The target is BilA, a bacterial ISG15-like ubiquitin-like protein from Collimonas sp.

Target sequence (ubiquitin-like BIL-type domain): IRATVHYLDKTETRDFAPGARIRAVKAHAVDVFHIPPKDAGEHVLQLCNSLERPASDTPLHTLADHNTCAVCFDLVPEKRIEG

Starting minibinder: NNNLADDNLEAIDDDPLFAMFDRVFAKYGEKEGMKVVKRELRRIAGGSERAMNFMTVLFWEWLEERGYKISSKEAADFMLSQ

Predicted starting complex, target first:
């Protein structure tokens, strides 16, 4: 499954096993975007062009387009502090 | 051709890690379990700082999924493993 993550003006794409979960994608994104691990919990992966935020234990194959075998995320602030 | 992205991160599977986290916390409890997990992740990372940080983020996700709360001091101590 090809997962693309957008963060600010940056984009990273890499392949994941179909059973890999959103948390693995988030962990890779945090690393490649140089986000301090302490701030990782303040960010969430959101589906591109959507407000949907799938649970971190969601397997990628349930989200990917069956035709393209790809999924797109935005890494965004969770904004839980103010609700 | 992404050598940074291809370090040891490709070999890291979150399912075996979560199973190890469950086993360690069941055996040692929360406080000692944190120390044991840190030691085991450092061993698995094999000196790779990027692999260690990656698995640490996965551990934070596991803690939240299980409902564990960690103090700022415990998080800081965990992050100091270089």
């Amino acid at each position: 499954i090809r997962a693309t993550v957008h963060y600010l003006d940056k984009t990273e794409t890499r392949d994941f096993a179909p059973g890999a979960r959103i948390r693995a994608v988030k962990a890779h994104a945090v690393d490649v975007f140089h986000i301090p691990p302490k701030d990782a919990g303040e960010h969430v992966l959101q589906l591109c062009n959507s407000l949907e935020r799938p649970a971190s234990d969601t397997p990628l194959h349930t989200l990917a387009d069956h035709n393209t075998c790809a999924v797109c995320f935005d890494l965004v602030p969770e904004k839980r502090i103010e609700g | 051709n992404n050598n940074l992205a291809d370090d040891n991160l490709e070999a890291i599977d979150d399912d075996p890690l979560f199973a190890m986290f469950d086993r360690v916390f069941a055996k040692y409890g929360e406080k000692e379990g944190m120390k044991v997990v840190k030691r085991e992740l450092r061993r698995i990372a094999g000196g790779s700082e990027r692999a260690m940080n990656f698995m640490t983020v996965l551990f934070w996700e596991w803690l939240e999924e299980r409902g564990y709360k960690i103090s700022s001091k415990e998080a800081a101590d965990f992050m100091l493993s270089q």

All structures and outcomes here come from comparing computed predictions, and none has been measured.

If A5Y/E61Q is made, the binder is predicted to bind worse than the starting design. Binder A5 has no stable contact, but E61, on helix 4, lies against target R23 and forms a salt bridge with target K26. Glutamine keeps the size but lacks the charge, a plausible cost, although the variant cannot be placed reliably enough to check.

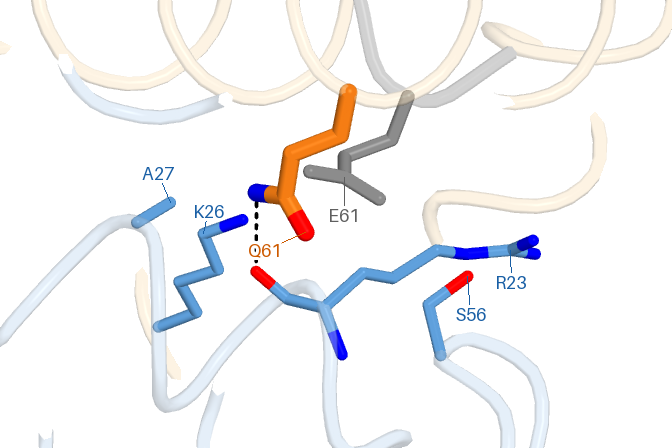
E61Q beside target R23, K26, A27 and S56, with the old side chain gray, the new one orange and target residues blue. The close-ups each come from a single predicted structure, whose polar contacts are dashed; the discussion ignores those that don't recur across predictions.

Variant D14E/E30R shows a loss in predicted affinity. Binder D14, on helix 2, pairs with target R21 and R23, while binder E30 has no regular partner. The longer glutamate may fit those arginines less well, but the new arrangement is uncertain and either mutation could be responsible.

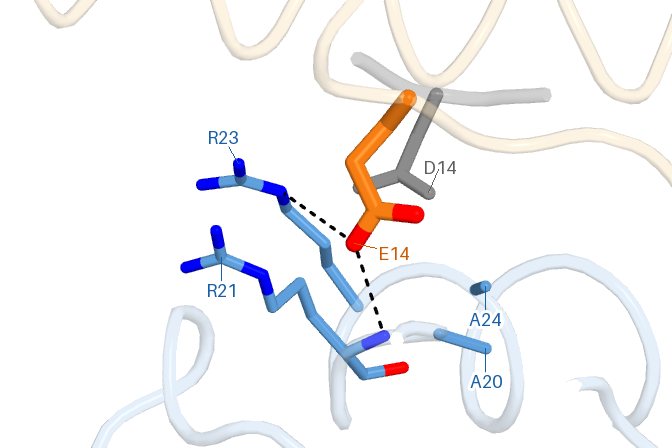
D14E with target A20, R21, R23 and A24.

Modeling suggests that, upon D15W/W60F, the binder loses affinity. Binder D15 also pairs with target R21 and R23, and binder W60 only grazes target P37. Tryptophan cannot form a salt bridge, which may matter, though no dependable structure emerges to show it.

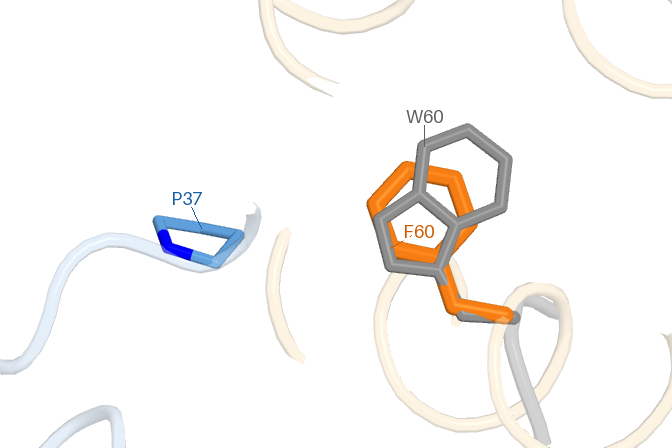
W60F next to target P37.

Introduced into the running best, L58W/M79Y produces a loss in predicted binding. Binder L58 rests against target R23 and A27, and binder M79 against target P37. Bulky rings might crowd these sites, but the prediction leaves their placement unresolved.

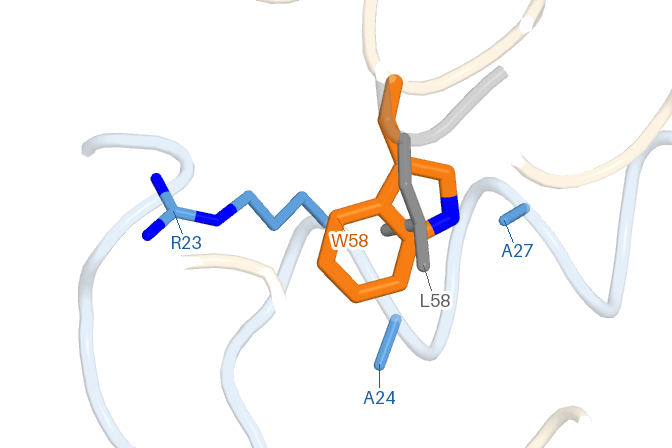
L58W with target R23, A24 and A27.

A5E/E30R seems unfavorable to binding in the model. Neither original residue holds a contact with the target, and the variant has no trustworthy docking, so contacts do not explain the loss.

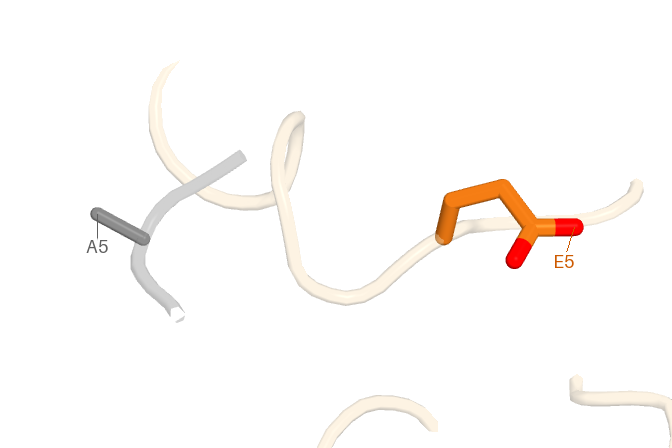
A5E, with the old binder laid onto the new pose and no target residue close enough to draw.

If D14Y/M79F is made, the binder is expected to bind about equally well. This is surprising, since it removes the charge that pairs with target R21 and R23. The ring replacing M79 might compensate at target P37, or the charge may be dispensable; the structure is too uncertain to decide.

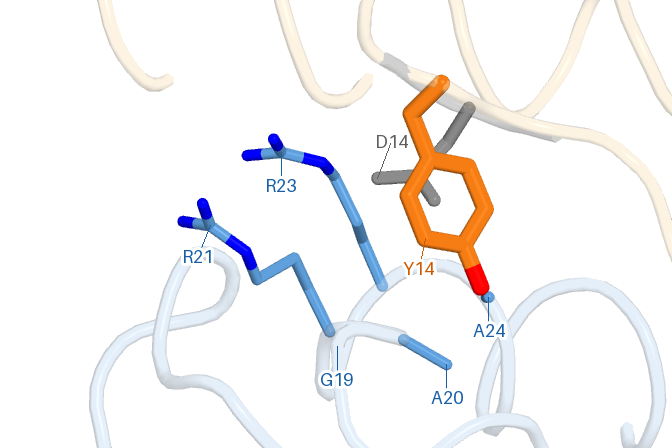
D14Y among target G19, A20, R21, R23 and A24.

Variant N2S/A5E shows essentially no change in computed affinity. Binder N2, in a loop, and A5, on helix 1, have no lasting contacts to lose, and the new complex is poorly defined. The starting design remains the running best.

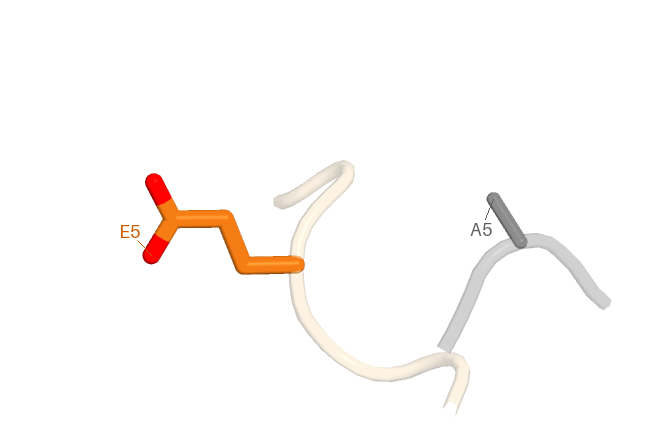
A5E, with the earlier binder superimposed on the new pose and no target residue in range.

Modeling suggests that, upon A5E/A75L, the binder gains a great deal of affinity, and both mutations are carried forward. Neither position engages the target before or after, but the binder shifts. Its W60 now lies against target G41, and its S72, on helix 5, hydrogen bonds to the backbone of target K38 and G41. Binder L58 leaves target R23, and binder M79 leaves target P37. The benefit probably comes indirectly through this new seating, and neither mutation can be credited alone.

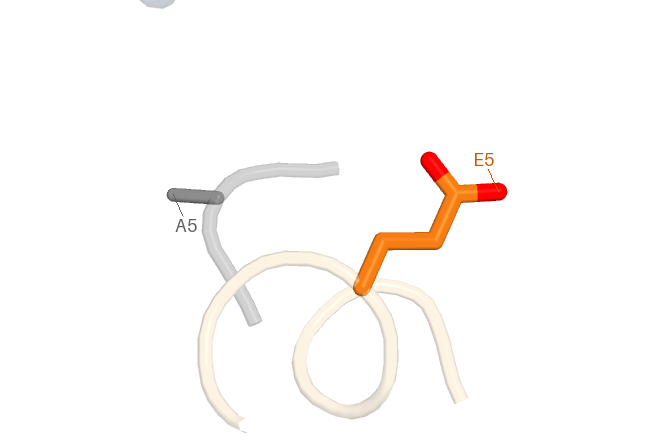
A5E, with the old binder overlaid on the new pose and no target residue near enough to show.

Introduced into the running best, E10D produces a gain in predicted binding and is kept. Binder E10, on helix 1, both leans on target R14 and forms a salt bridge with it. Aspartate keeps just the bridge, and binder L9 gains contact with target D31. An acid shorter by one carbon may let helix 1 settle more comfortably.

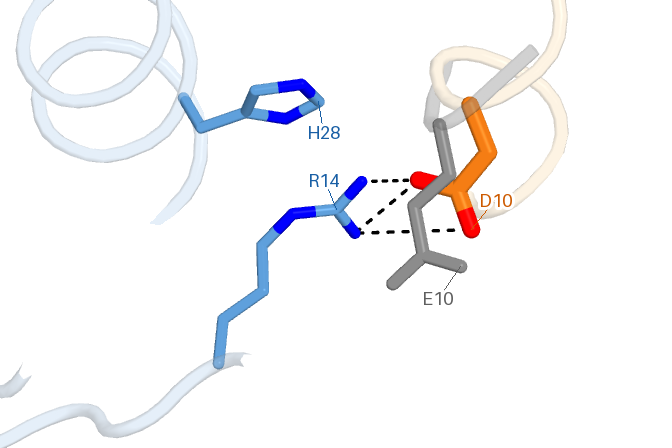
E10D with target R14 and H28.

E5A/E64K appears favorable to modeled binding and becomes the running best. Binder position 5 returns to alanine, still without a partner. On helix 4, E64 has no stable contact, whereas K64 forms a salt bridge with target E78. That new charge pair is a likely contributor, though it is not tested alone.

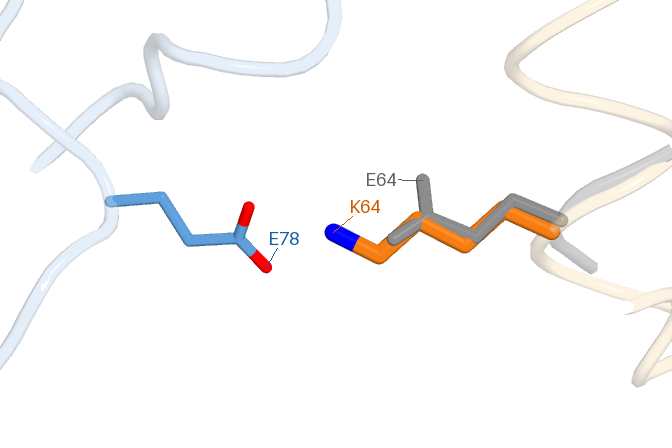
E64K and target E78.

If F54T/E61D is made, the binder is predicted to bind far worse. Binder F54 covers target A27 and H28, whereas the small, polar threonine only brushes A27 and D31. Binder D61 keeps the bridge to target K26 but lacks glutamate's packing against R23 and K26. Despite some new contacts, binder V57 also loses target P37, and binder E65 its bridge to target R23. Together the smaller side chains seem to loosen helix 4.

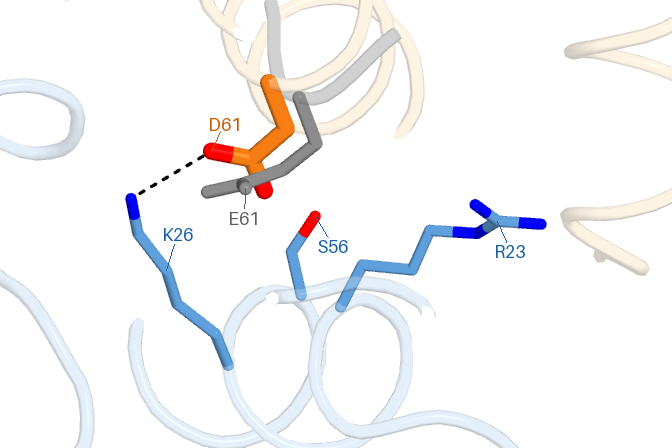
E61D with target R23, K26 and S56.

Variant E61T shows a loss in predicted affinity, and here position 61 is isolated. Threonine only skims target R23 and S56 and cannot form the salt bridge with K26. New bridges from binder K73 to target D39 and E42 evidently do not make up for it. The site seems to favor glutamate's combination of reach and charge, consistent with the variants carrying glutamine or aspartate.

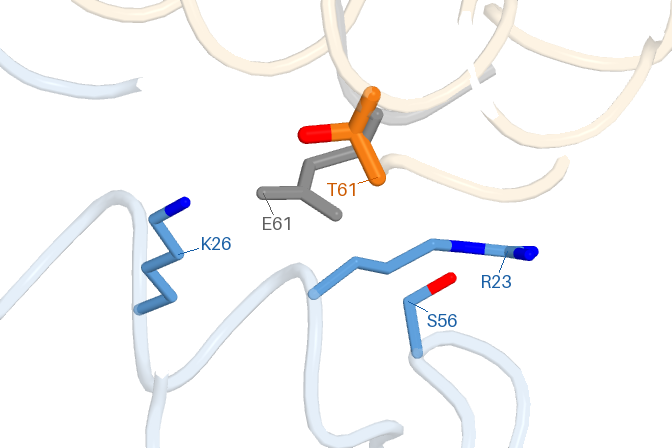
E61T beside target R23, K26 and S56.

Modeling suggests that, upon D6Y/P16R, the binder loses affinity. Binder D6, paired with target R14 at the start, sits in the running best near the like-charged target D31. Tyrosine removes that repulsion, but neither new residue finds a partner. Binder S72 loses its backbone hydrogen bonds and binder W60 trades packing on target G41 for a hydrogen bond to the P37 backbone, distant changes that may outweigh the relief.

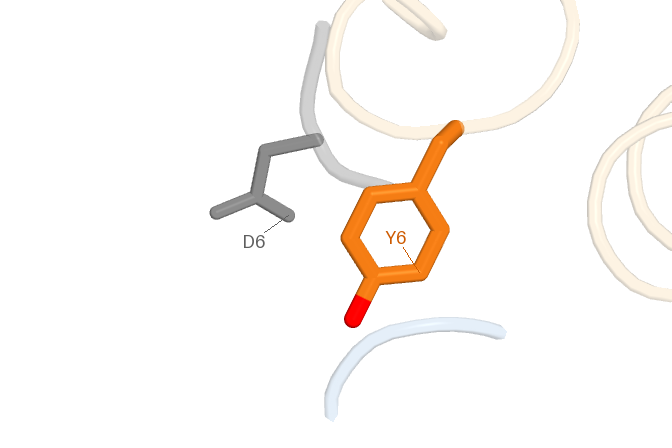
D6Y, with the old binder laid onto the new pose and no target residue within drawing distance.

Introduced into the running best, S72R/K73Y produces a large loss in predicted binding. Binder S72 hydrogen bonds to the backbone of target K38 and G41, while binder K73 lies along K38 and bonds to it backbone to backbone. So close an approach may leave no room for arginine in place of serine. The variant has no reliable placement, however, and tyrosine could share the blame.

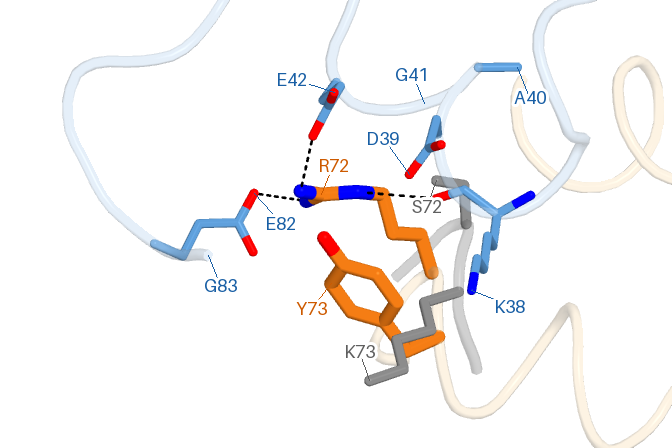
S72R/K73Y with target K38 through E42, E82 and G83.

D6E seems inconsequential for predicted binding and is not kept. Glutamate no longer sits close to target D31, but it gains no stable contact either. Simply moving this charge away appears to be worth little.

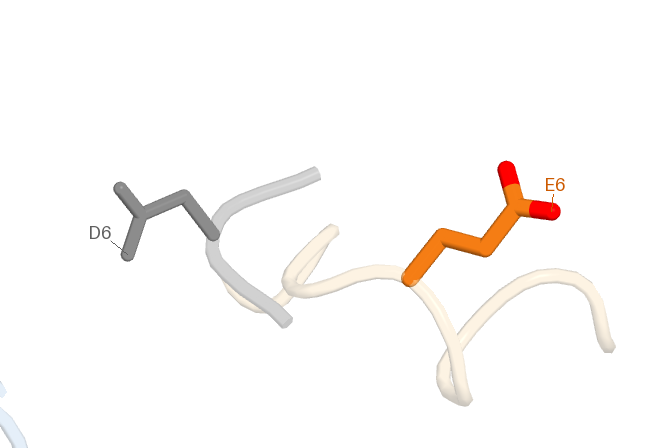
D6E, with the previous binder superimposed on the new pose and no target residue close enough to appear.

If D6H/L75A is made, the binder is expected to bind better, and this becomes the running best. Histidine removes the negative charge near target D31 without forming a lasting contact, and binder position 75 returns to alanine, still unengaged. Less repulsion could help, but the other replacements of D6 bring no gain, so the contacts leave this result largely unexplained.

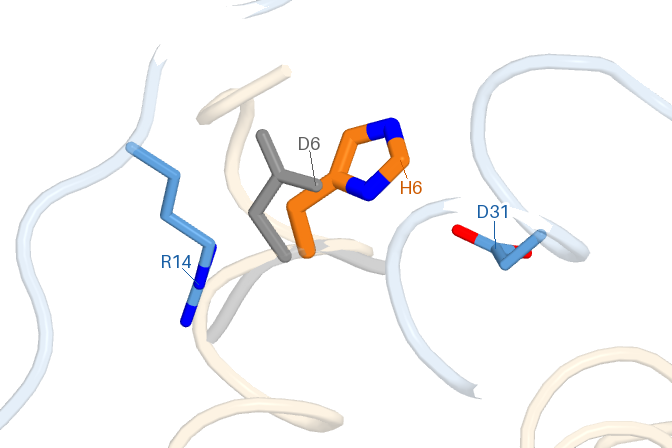
D6H with target R14 and D31.

Variant N2W/F18R shows a large loss in computed affinity. Binder N2 only grazes target R14, and tryptophan finds no partner. Binder F18 rests on target R23; arginine still touches it but puts positive charge beside positive charge. The binder shifts, gaining some contacts while its D10 loses the bridge to target R14 and its D15 the bridge to target R21. Repulsion is a plausible cause, though N2W may contribute.

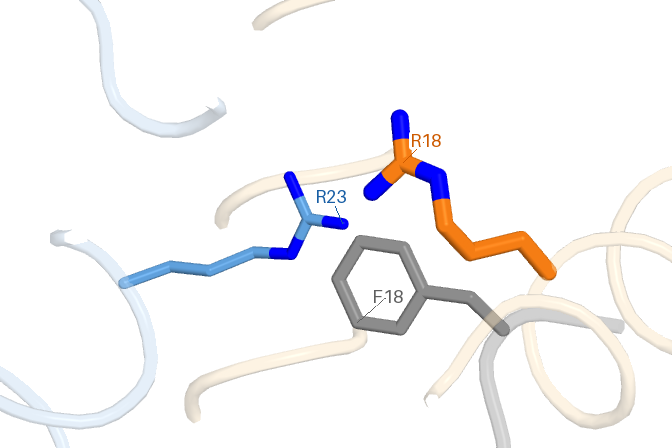
F18R beside target R23.

The best design overall is the one produced by D6H/L75A: NNNLAHDNLDAIDDDPLFAMFDRVFAKYGEKEGMKVVKRELRRIAGGSERAMNFMTVLFWEWLKERGYKISSKEAADFMLSQ

It is predicted to bind far better than the start, with a confidently modeled interface, yet differs only by D6H/E10D/E64K. Both mutations of A5E/A75L have been reversed, while the W60 and S72 contacts that arrived with them persist.

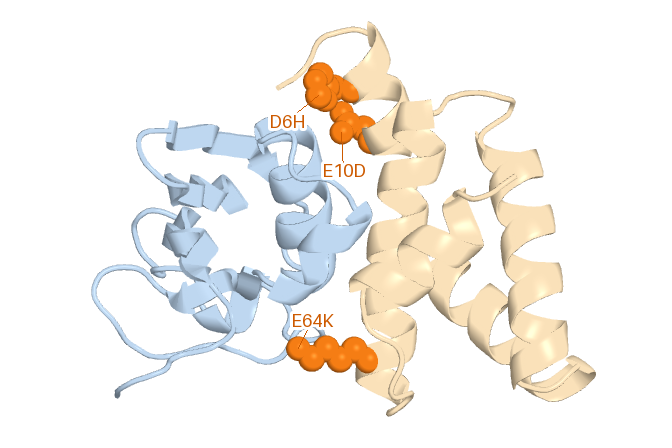
The final complex, with the target pale blue, the binder pale orange and the side chains of D6H/E10D/E64K as orange spheres.

The predictions favor a binder that meets this target's basic residues with acids: a short aspartate at 10 for target R14, D14 and D15 at the target's R21 and R23 patch, a full-length glutamate at 61 for target K26, and E65 for target R23. Lysine at binder position 64 can reach target E78. They also favor nonpolar packing, with binder F18 on target R23, and binder F54, V57, L58 and W60 across target A27, H28, P37, A40 and G41. On helix 5, a small, hydrogen-bonding S72 and its neighbor K73 hold the target backbone around K38, while binder A76 and L80 cover target P37.

The predictions argue against shortening or neutralizing binder E61. On the less certain evidence of paired mutations, they also discourage shrinking F54, placing a positive charge at 18, replacing the acid at 15 with a large ring, and adding bulk at 58, 72 or 73.